# Editing a nanobody against a Burkholderiales DUF3297 family protein

Target sequence: MTDTTQRPALPDRLSVHPGPHHVPAVFEHDIGIRFNGQERFDVEEYCVSEGWIKVPAGKTRDRKGRPLLIQLKGQVEAFYK

Starting nanobody, numbered sequentially along the chain: QVQLVESGGGLVQAGGSLRLSCVVSGSTSGYNIMGWYRQAPGKQRELVAAITKFGGEEYVDSVKGRFTISKDNAKKTVYLQMNSLKPEDTADYFCNLSNRYDPDADVWGQGTQVTVSS

Here is the predicted structure of the unmutated complex.
């Protein structure tokens, strides 16, 4: 089938977390995120049109020992690898 | 019902390596962070490593450079490659599915023991 490598269009906003911006089908593929021209691997949510990503940052930890998320404003590109 | 089954623990000499596996049965749609935690006798359970669906990886400082978390989406499996093991890494290791916004949604495996002899 010619479509076995075809992947759905990446949404304008996409989160790894449950909710209205979580799209399971795209996560069957490897996704890259570029922020201000540099690929980042720590992104947990992005929005291209609003120009932000949410990433773990800082020393503050949640109850599971993981960094809390912060929002960074900038140029966002999402792409399939 | 989502279930997690860990394997790969055992006894190993200091400086050695182990690879832990966690096979997920059921849907992962509600769980966006897959992780490994450990609990040594008399200590609180602590995060060791976590991976997200965009491939973001987090590690506790004591394992950085020695442990690598990874995933295989097709096999619904999360791995923890543990290199340069130290006696301080001795613990029961637990697989976890979670997200940042719903602490009551966590799923835990039964654990697999790692013992590192000096």
């Amino acid at each position: 089938m010619t479509d076995t490598t075809q992947r759905p269009a990446l949404p304008d906003r996409l989160s790894v977390h449950p909710g209205p911006h979580h799209v399971p089908a795209v996560f069957e593929h490897d996704i890259g995120i570029r922020f201000n021209g540099q690929e980042r691997f720590d992104v947990e949510e992005y929005c291209v049109s609003e120009g932000w990503i949410k990433v773990p940052a800082g020393k503050t930890r949640d109850r599971k020992g993981r960094p809390l998320l912060i929002q960074l404003k900038g140029q966002v590109e999402a792409f399939y690898k | 019902q989502v279930q997690l089954v860990e394997s790969g623990g055992g006894l190993v000499q200091a400086g050695g390596s182990l690879r832990l596996s966690c096979v997920v049965s059921g849907s992962t749609s509600g769980y966006n962070i897959m992780g490994w935690y450990r609990q040594a006798p008399g200590k609180q359970r602590e995060l060791v490593a976590a991976i997200t669906k965009f491939g973001g990886e987090e590690y506790v400082d004591s394992v950085k450079g020695r442990f690598t978390i990874s995933k295989d989406n097709a096999k619904k499996t999360v791995y923890l490659q543990m290199n340069s093991l130290k006696p301080e890494d001795t613990a029961d290791y637990f697989c976890n599915l979670s997200n940042r916004y719903d602490p009551d949604a966590d799923v835990w495996g039964q654990g697999t023991q790692v013992t590192v002899s000096s």

Everything said here about structures and binding comes from computational prediction, with nothing measured.

## Trial 1: glycine 30 to tyrosine, arginine 100 to tyrosine, proline 103 to glutamate

These edits together ranked worse than the starting design. In the binder's CDR3, Arg100 had lain against target His17 and formed a salt bridge with Glu44, which neutral tyrosine cannot replace. Binder Gly30 in CDR1 had only grazed target Pro18, and Pro103 had no consistent partner. The variant could not be placed reliably, leaving the cause uncertain.

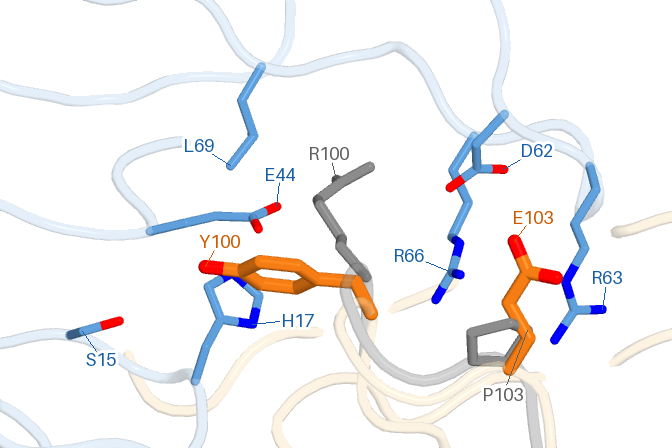
Arginine 100 to tyrosine and proline 103 to glutamate overlaid on the earlier pose, with old side chains gray, new ones orange and target residues, including His17, Glu44 and Arg66, blue. In every panel, a dashed line is a polar contact in that particular model; the text counts only contacts that most of the models share.

## Trial 2: asparagine 32 to threonine, glycine 55 to leucine, arginine 100 to serine

Predicted affinity fell. Binder Asn32 in CDR1 had rested on target Val16, while Gly55 in CDR2 had brushed target Phe41. No dependable pose emerged, but serine is short and uncharged, so losing the salt bridge was again a plausible contributor.

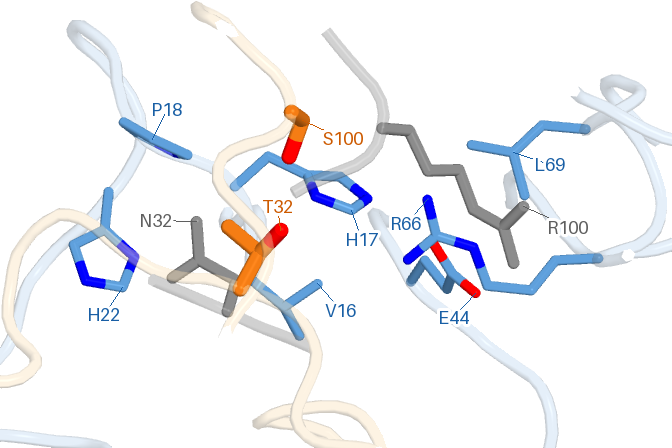
Arginine 100 to serine and asparagine 32 to threonine on the earlier pose, with target Val16, His17 and Glu44.

## Trial 3: glycine 55 to glutamate, arginine 100 to isoleucine

The pair underperformed in silico, and its binding mode was unresolved. It removed the positive partner of target Glu44 and added an acid to CDR2, either of which could have hurt.

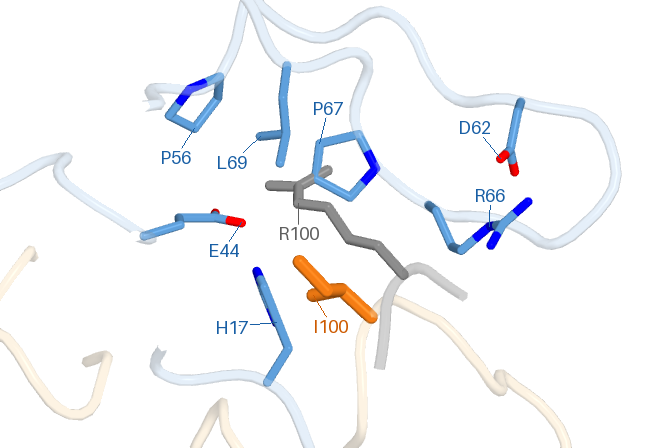
Arginine 100 to isoleucine, with target His17, Glu44 and Pro67.

## Trial 4: glycine 56 to isoleucine, tyrosine 101 to asparagine

These edits were predicted to diminish binding. Binder Gly56 in CDR2 had made a backbone-to-backbone hydrogen bond with target Phe41, and Tyr101 in CDR3 had leaned on target His17. Branched isoleucine may have disfavored the backbone shape behind that bond, though there was no trustworthy pose to check.

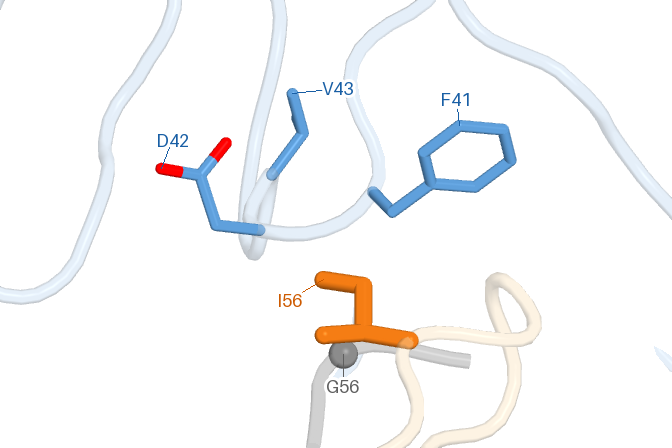
Glycine 56 to isoleucine, with target Phe41, Asp42 and Val43.

## Trial 5: glycine 30 to proline, phenylalanine 54 to tyrosine

This variant ranked worse and lacked a convincing pose. Binder Phe54 in CDR2 had nestled among target Leu14, Val16, Phe27, Ile31, Ile33, Val43, Glu44 and Tyr46. Burying a hydroxyl in such a largely hydrophobic pocket can be costly, although proline could also have distorted CDR1.

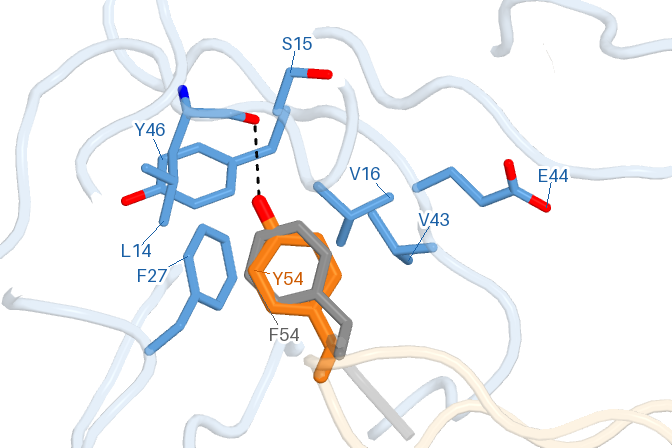
Phenylalanine 54 to tyrosine, with target Leu14, Val16, Phe27, Val43 and Tyr46.

## Trial 6: glycine 55 to proline, arginine 100 to phenylalanine

The combination underperformed in silico, with no clear placement on the target. Proline restricts the backbone next to binder Phe54, and phenylalanine offers no charge to target Glu44. Their effects could not be separated.

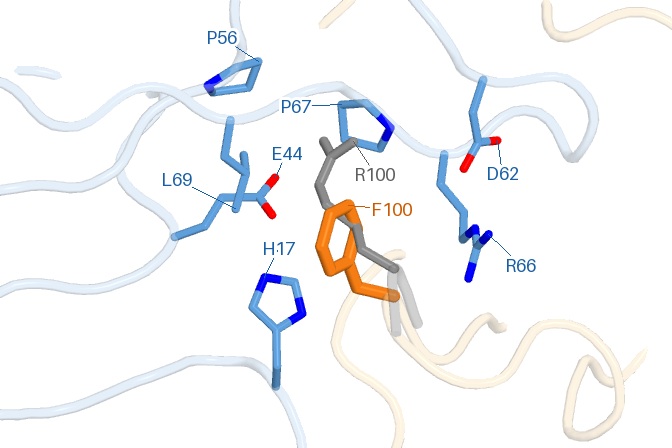
Arginine 100 to phenylalanine, with target His17, Glu44 and Arg66.

## Trial 7: arginine 100 to tyrosine

Predicted affinity fell with this edit alone. Although the new contacts were uncertain, the result isolated position 100 and suggested that an aromatic ring could not make up for the salt bridge to target Glu44. The start remained the best design so far.

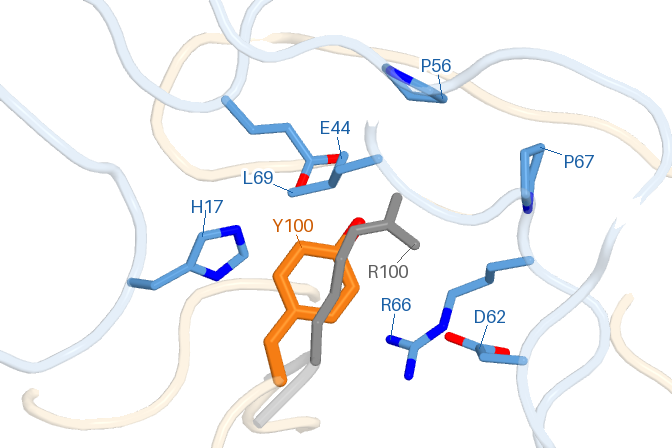
Arginine 100 to tyrosine on the earlier pose, with target His17, Glu44 and Pro67.

## Trial 8: serine 29 to threonine, lysine 53 to tyrosine, aspartate 106 to asparagine

This set ranked about the same and was not kept. In CDR2, Tyr53 reached target Val16 as well as Phe27, which lysine had already touched. Position 29 in CDR1 lost its faint contact with target His22 and Pro24, while position 106 in CDR3 still had no regular partner.

The pose shifted, letting binder Asn73 meet target His29 and hydrogen-bond to the Phe27 backbone, while binder Tyr101 bonded to target Glu44. The added contacts brought no net predicted benefit.

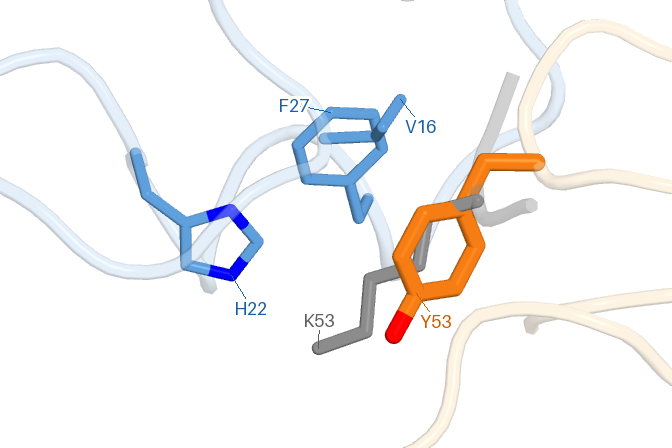
Lysine 53 to tyrosine, with target Val16, His22 and Phe27.

## Trial 9: tyrosine 101 to isoleucine

Predicted binding was essentially unchanged, and tyrosine stayed. Its ring had rested against target His17, whereas isoleucine only skimmed His17 and Pro18. That ring contact apparently mattered little in the starting design.

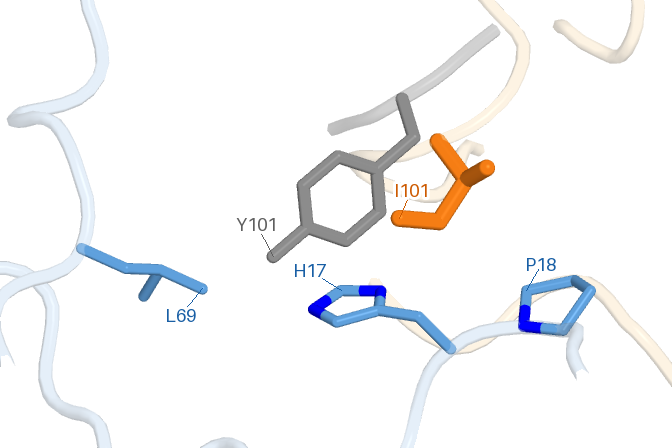
Tyrosine 101 to isoleucine, with target His17, Pro18 and Leu69.

## Trial 10: glycine 55 to asparagine, aspartate 106 to glutamate

The pair ranked roughly level with the start and was set aside. Binder Asn55 lightly touched target Asp30, Ile31 and Phe41, while Glu106 found no lasting contact. Glycine was thus replaceable at position 55, at least in this combination.

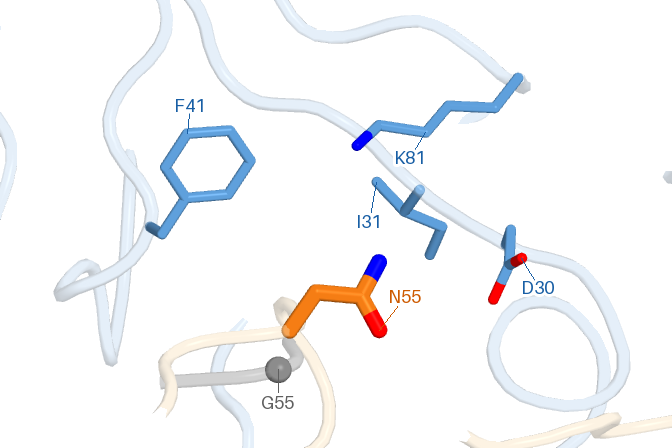
Glycine 55 to asparagine, with target Asp30, Ile31 and Phe41.

## Trial 11: aspartate 106 to glutamine

This edit outperformed the start in silico and became the best design so far. Neither side chain consistently touched the target, so the effect was probably indirect.

The pose shifted, bringing framework Asn73 against target His29 and into a hydrogen bond with the Phe27 backbone. Meanwhile, binder Asp72 approached the like-charged target Asp30, and binder Phe54 and Asn99 lost contact with target Glu44 and Pro18, respectively. Trial 8 had also neutralized position 106 and gained those Asn73 contacts, so neither feature fully explains the result.

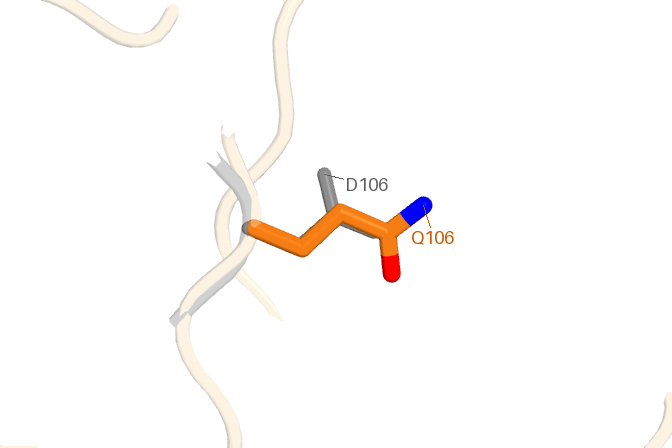
Aspartate 106 to glutamine, with the old binder overlaid on the new pose and no target residue near enough to draw.

## Trial 12: lysine 53 to glycine, glutamate 58 to aspartate

Against the Gln106 design, these CDR2 edits ranked worse. Binder Lys53 had by now been lying across target Val16 and Phe27, while Glu58 had no stable contact. Glycine gives up that side-chain packing, but without a reliable pose neither edit could be singled out.

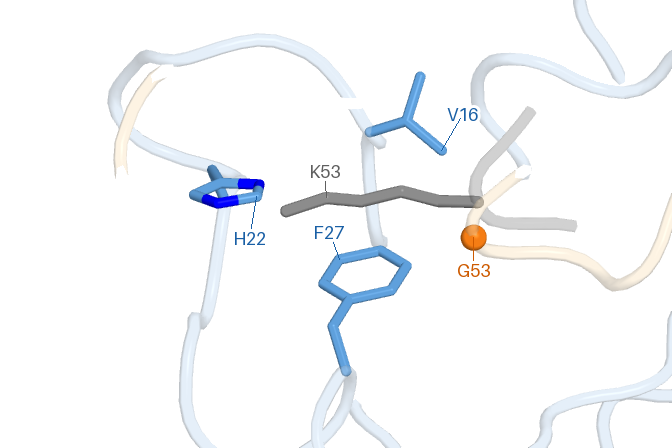
Lysine 53 to glycine, with target Val16, His22 and Phe27.

## Trial 13: asparagine 32 to aspartate, glutamate 58 to aspartate, glutamine 106 to glutamate

Predicted affinity fell sharply, and the complex was poorly defined. Binder Asn32 had touched target Val16 and hydrogen-bonded to His17. The variant added negative charge there and replaced the helpful Gln106 with an acid, so several causes were possible.

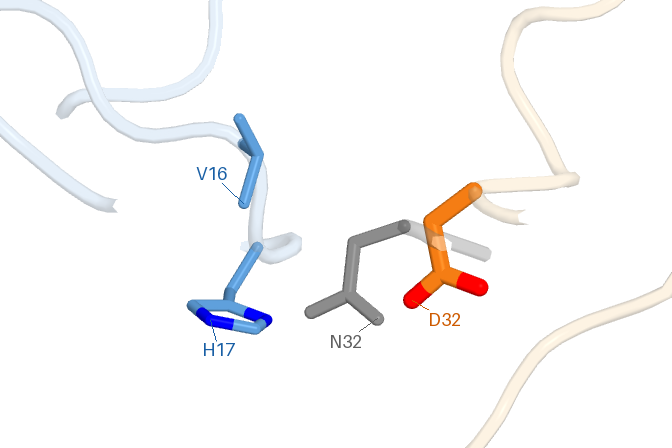
Asparagine 32 to aspartate, with target Val16 and His17.

## Trial 14: glycine 30 to arginine, arginine 100 to asparagine, tyrosine 101 to glutamate

The variant underperformed in silico and gave no credible pose. Binder Arg100 had paired with target Glu44 and touched Pro67, despite lying near the positive Arg61. Binder Tyr101 had contacted target His17, Arg66, Pro67 and Leu69, hydrogen-bonding to Glu44 and the Pro67 backbone. Removing the positive charge and adding an acid plausibly turned attraction to Glu44 into repulsion.

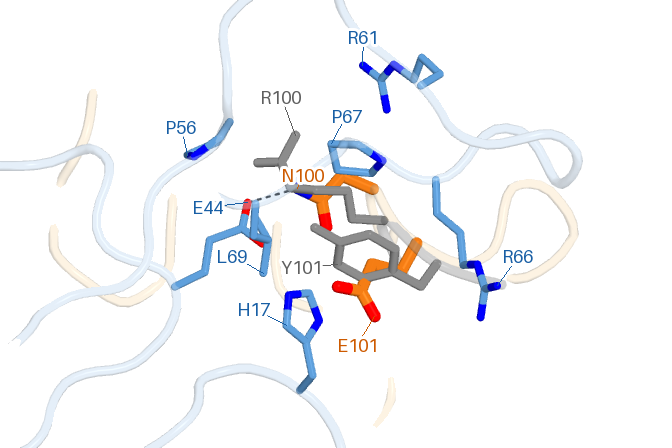
Tyrosine 101 to glutamate and arginine 100 to asparagine, with target His17, Glu44, Arg61 and Pro67.

## Trial 15: glycine 30 to serine, asparagine 32 to aspartate, lysine 53 to glycine

Together these edits were predicted to boost binding, and all were carried forward. Binder Asp32 kept the hydrogen bond to target His17 and traded packing against Val16 for His17 and Pro18. A carboxylate is a good acceptor for a histidine NH. Binder Ser30 still only grazed target Pro18, and Gly53 scarcely reached target Val16 and Phe27.

Elsewhere, binder Phe54, Asn73 and Arg100 gained contact with target Glu44, Phe27 and His17, respectively. Binder Tyr101 lost its hydrogen bonds and its contact with target Leu69.

Asp32 and Gly53 had each appeared in a losing variant, so their value may depend on the accompanying edits.

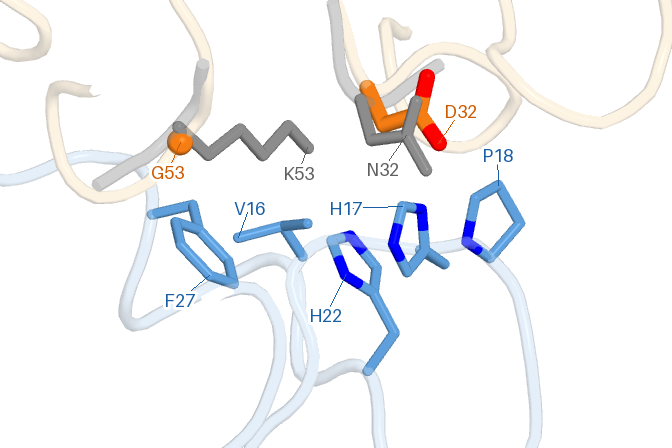
Asparagine 32 to aspartate and lysine 53 to glycine, with target Val16, His17, Pro18 and Phe27.

## Trial 16: glutamate 58 to aspartate, serine 98 to glycine

This pair ranked far better and became the best design so far. Binder Asp58 made only marginal contact with target Lys59, and position 98 in CDR3 had no persistent partner before or after. Binder Arg100 lost its contact with target His17.

These contacts do not explain so large a gain. Attraction to Lys59 or extra freedom in CDR3 might have helped, but Asp58 had also been in the losing trials 12 and 13, and Gly98 was not tested alone.

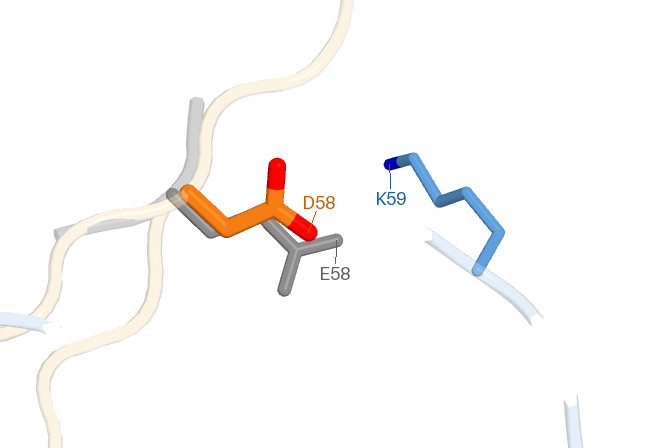
Glutamate 58 to aspartate, with target Lys59.

## Trial 17: glycine 55 to tryptophan

The edit was predicted to diminish binding greatly. Glycine had just brushed target Phe41, and the variant had no well-defined pose. Since asparagine had been tolerated here, the much larger indole may have crowded the place where binder Phe54 and Gly56 met the target.

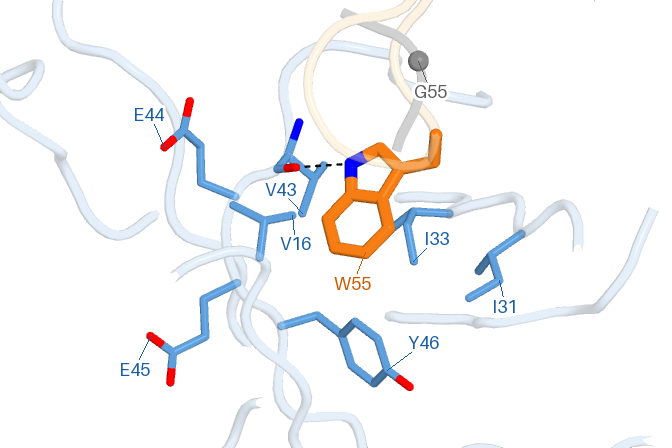
Glycine 55 to tryptophan, with target Ile31, Ile33, Val43 and Tyr46.

## Trial 18: serine 30 to isoleucine, aspartate 32 to glutamine

These CDR1 edits underperformed by a wide margin in silico. Binder Gln32 still touched target Pro18 but lost the His17 hydrogen bond, and Ile30 had no consistent contact. In the shifted pose, binder Tyr31 settled against target Pro24, Phe27 and Glu28, while binder Ser29 and Asn73 lost their packing against Pro24 and Phe27, respectively.

Binder Asp72 also moved away from target Asp30, but neither that relief nor the new packing compensated. Glutamine may be too long for the bond that asparagine and aspartate both made.

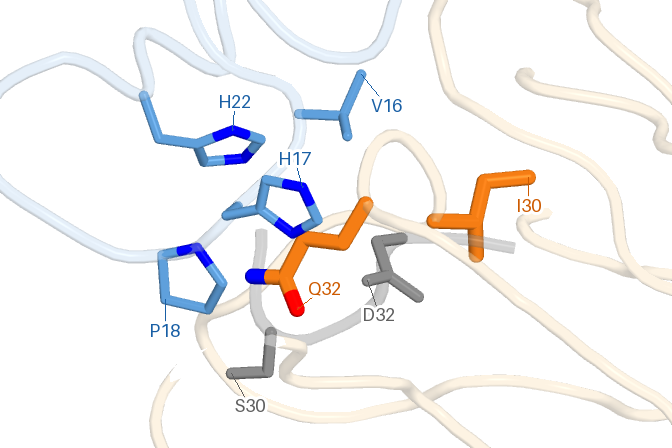
Aspartate 32 to glutamine and serine 30 to isoleucine, with target Val16, His17, Pro18 and His22.

## Trial 19: serine 30 to threonine

Predicted affinity held about steady, so serine stayed. Both small polar side chains merely skimmed target Pro18, consistent with a peripheral position that has room for an extra methyl group.

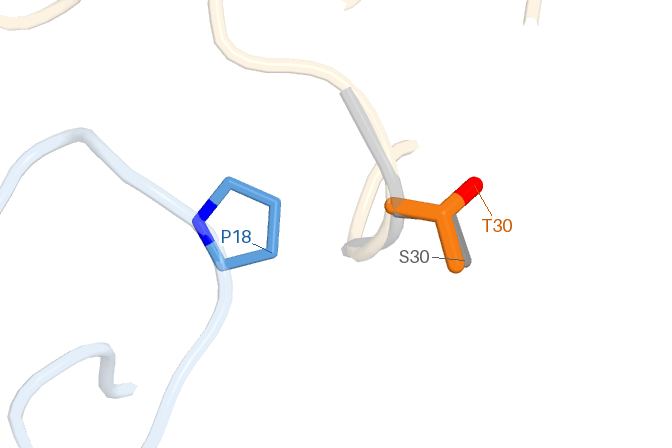
Serine 30 to threonine, with target Pro18.

## The overall best design

The design from trial 16 finished on top, ranking far better than the start and with a confidently predicted interface. It carried glycine 30 to serine, asparagine 32 to aspartate, lysine 53 to glycine, glutamate 58 to aspartate, serine 98 to glycine and aspartate 106 to glutamine.

Final sequence: QVQLVESGGGLVQAGGSLRLSCVVSGSTSSYDIMGWYRQAPGKQRELVAAITGFGGEDYVDSVKGRFTISKDNAKKTVYLQMNSLKPEDTADYFCNLGNRYDPDAQVWGQGTQVTVSS

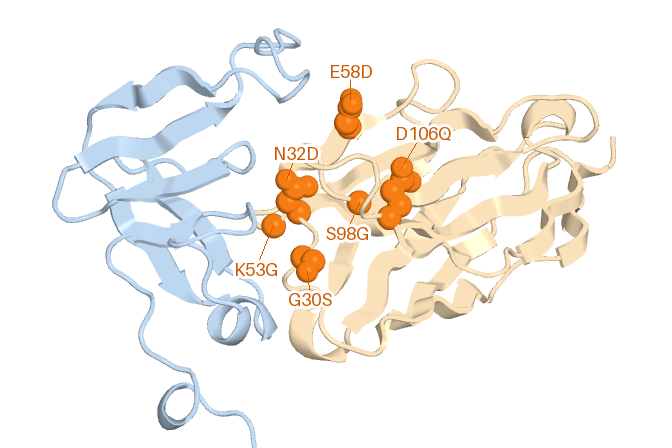
The whole final complex, with the target pale blue, the binder pale orange and side chains that differ from the start as orange spheres.

## What this target wants from a binder

The predictions favor a nonpolar aromatic ring at binder position 54, filling the target pocket around Val16, Phe27, Ile31 and Val43, with Gly56 bonding to the backbone of target Phe41. In CDR3 they favor arginine at 100 opposite target Glu44, since every variant without it ranked worse. Binder Tyr101 covered target His17, Arg66 and Pro67, although isoleucine was tolerated early on.

In CDR1, a short hydrogen-bonding side chain at 32 appears to suit target His17, with binder Ser29 resting on target Pro24. The framework also contributed to the final model: Lys71 formed a salt bridge with target Asp30, while Asn73 and Ala74 hydrogen-bonded along the target stretch from Phe27 to Asp30.

The predictions also favor keeping Gln106, the Ser30, Asp32 and Gly53 set, and the Asp58 and Gly98 pair, even though most of these hardly touched the target. They argue against tryptophan at 55 and, less firmly because the edits came in groups, against a hydroxyl on the ring at 54, branching at 56, a longer side chain at 32 or an acid at 101.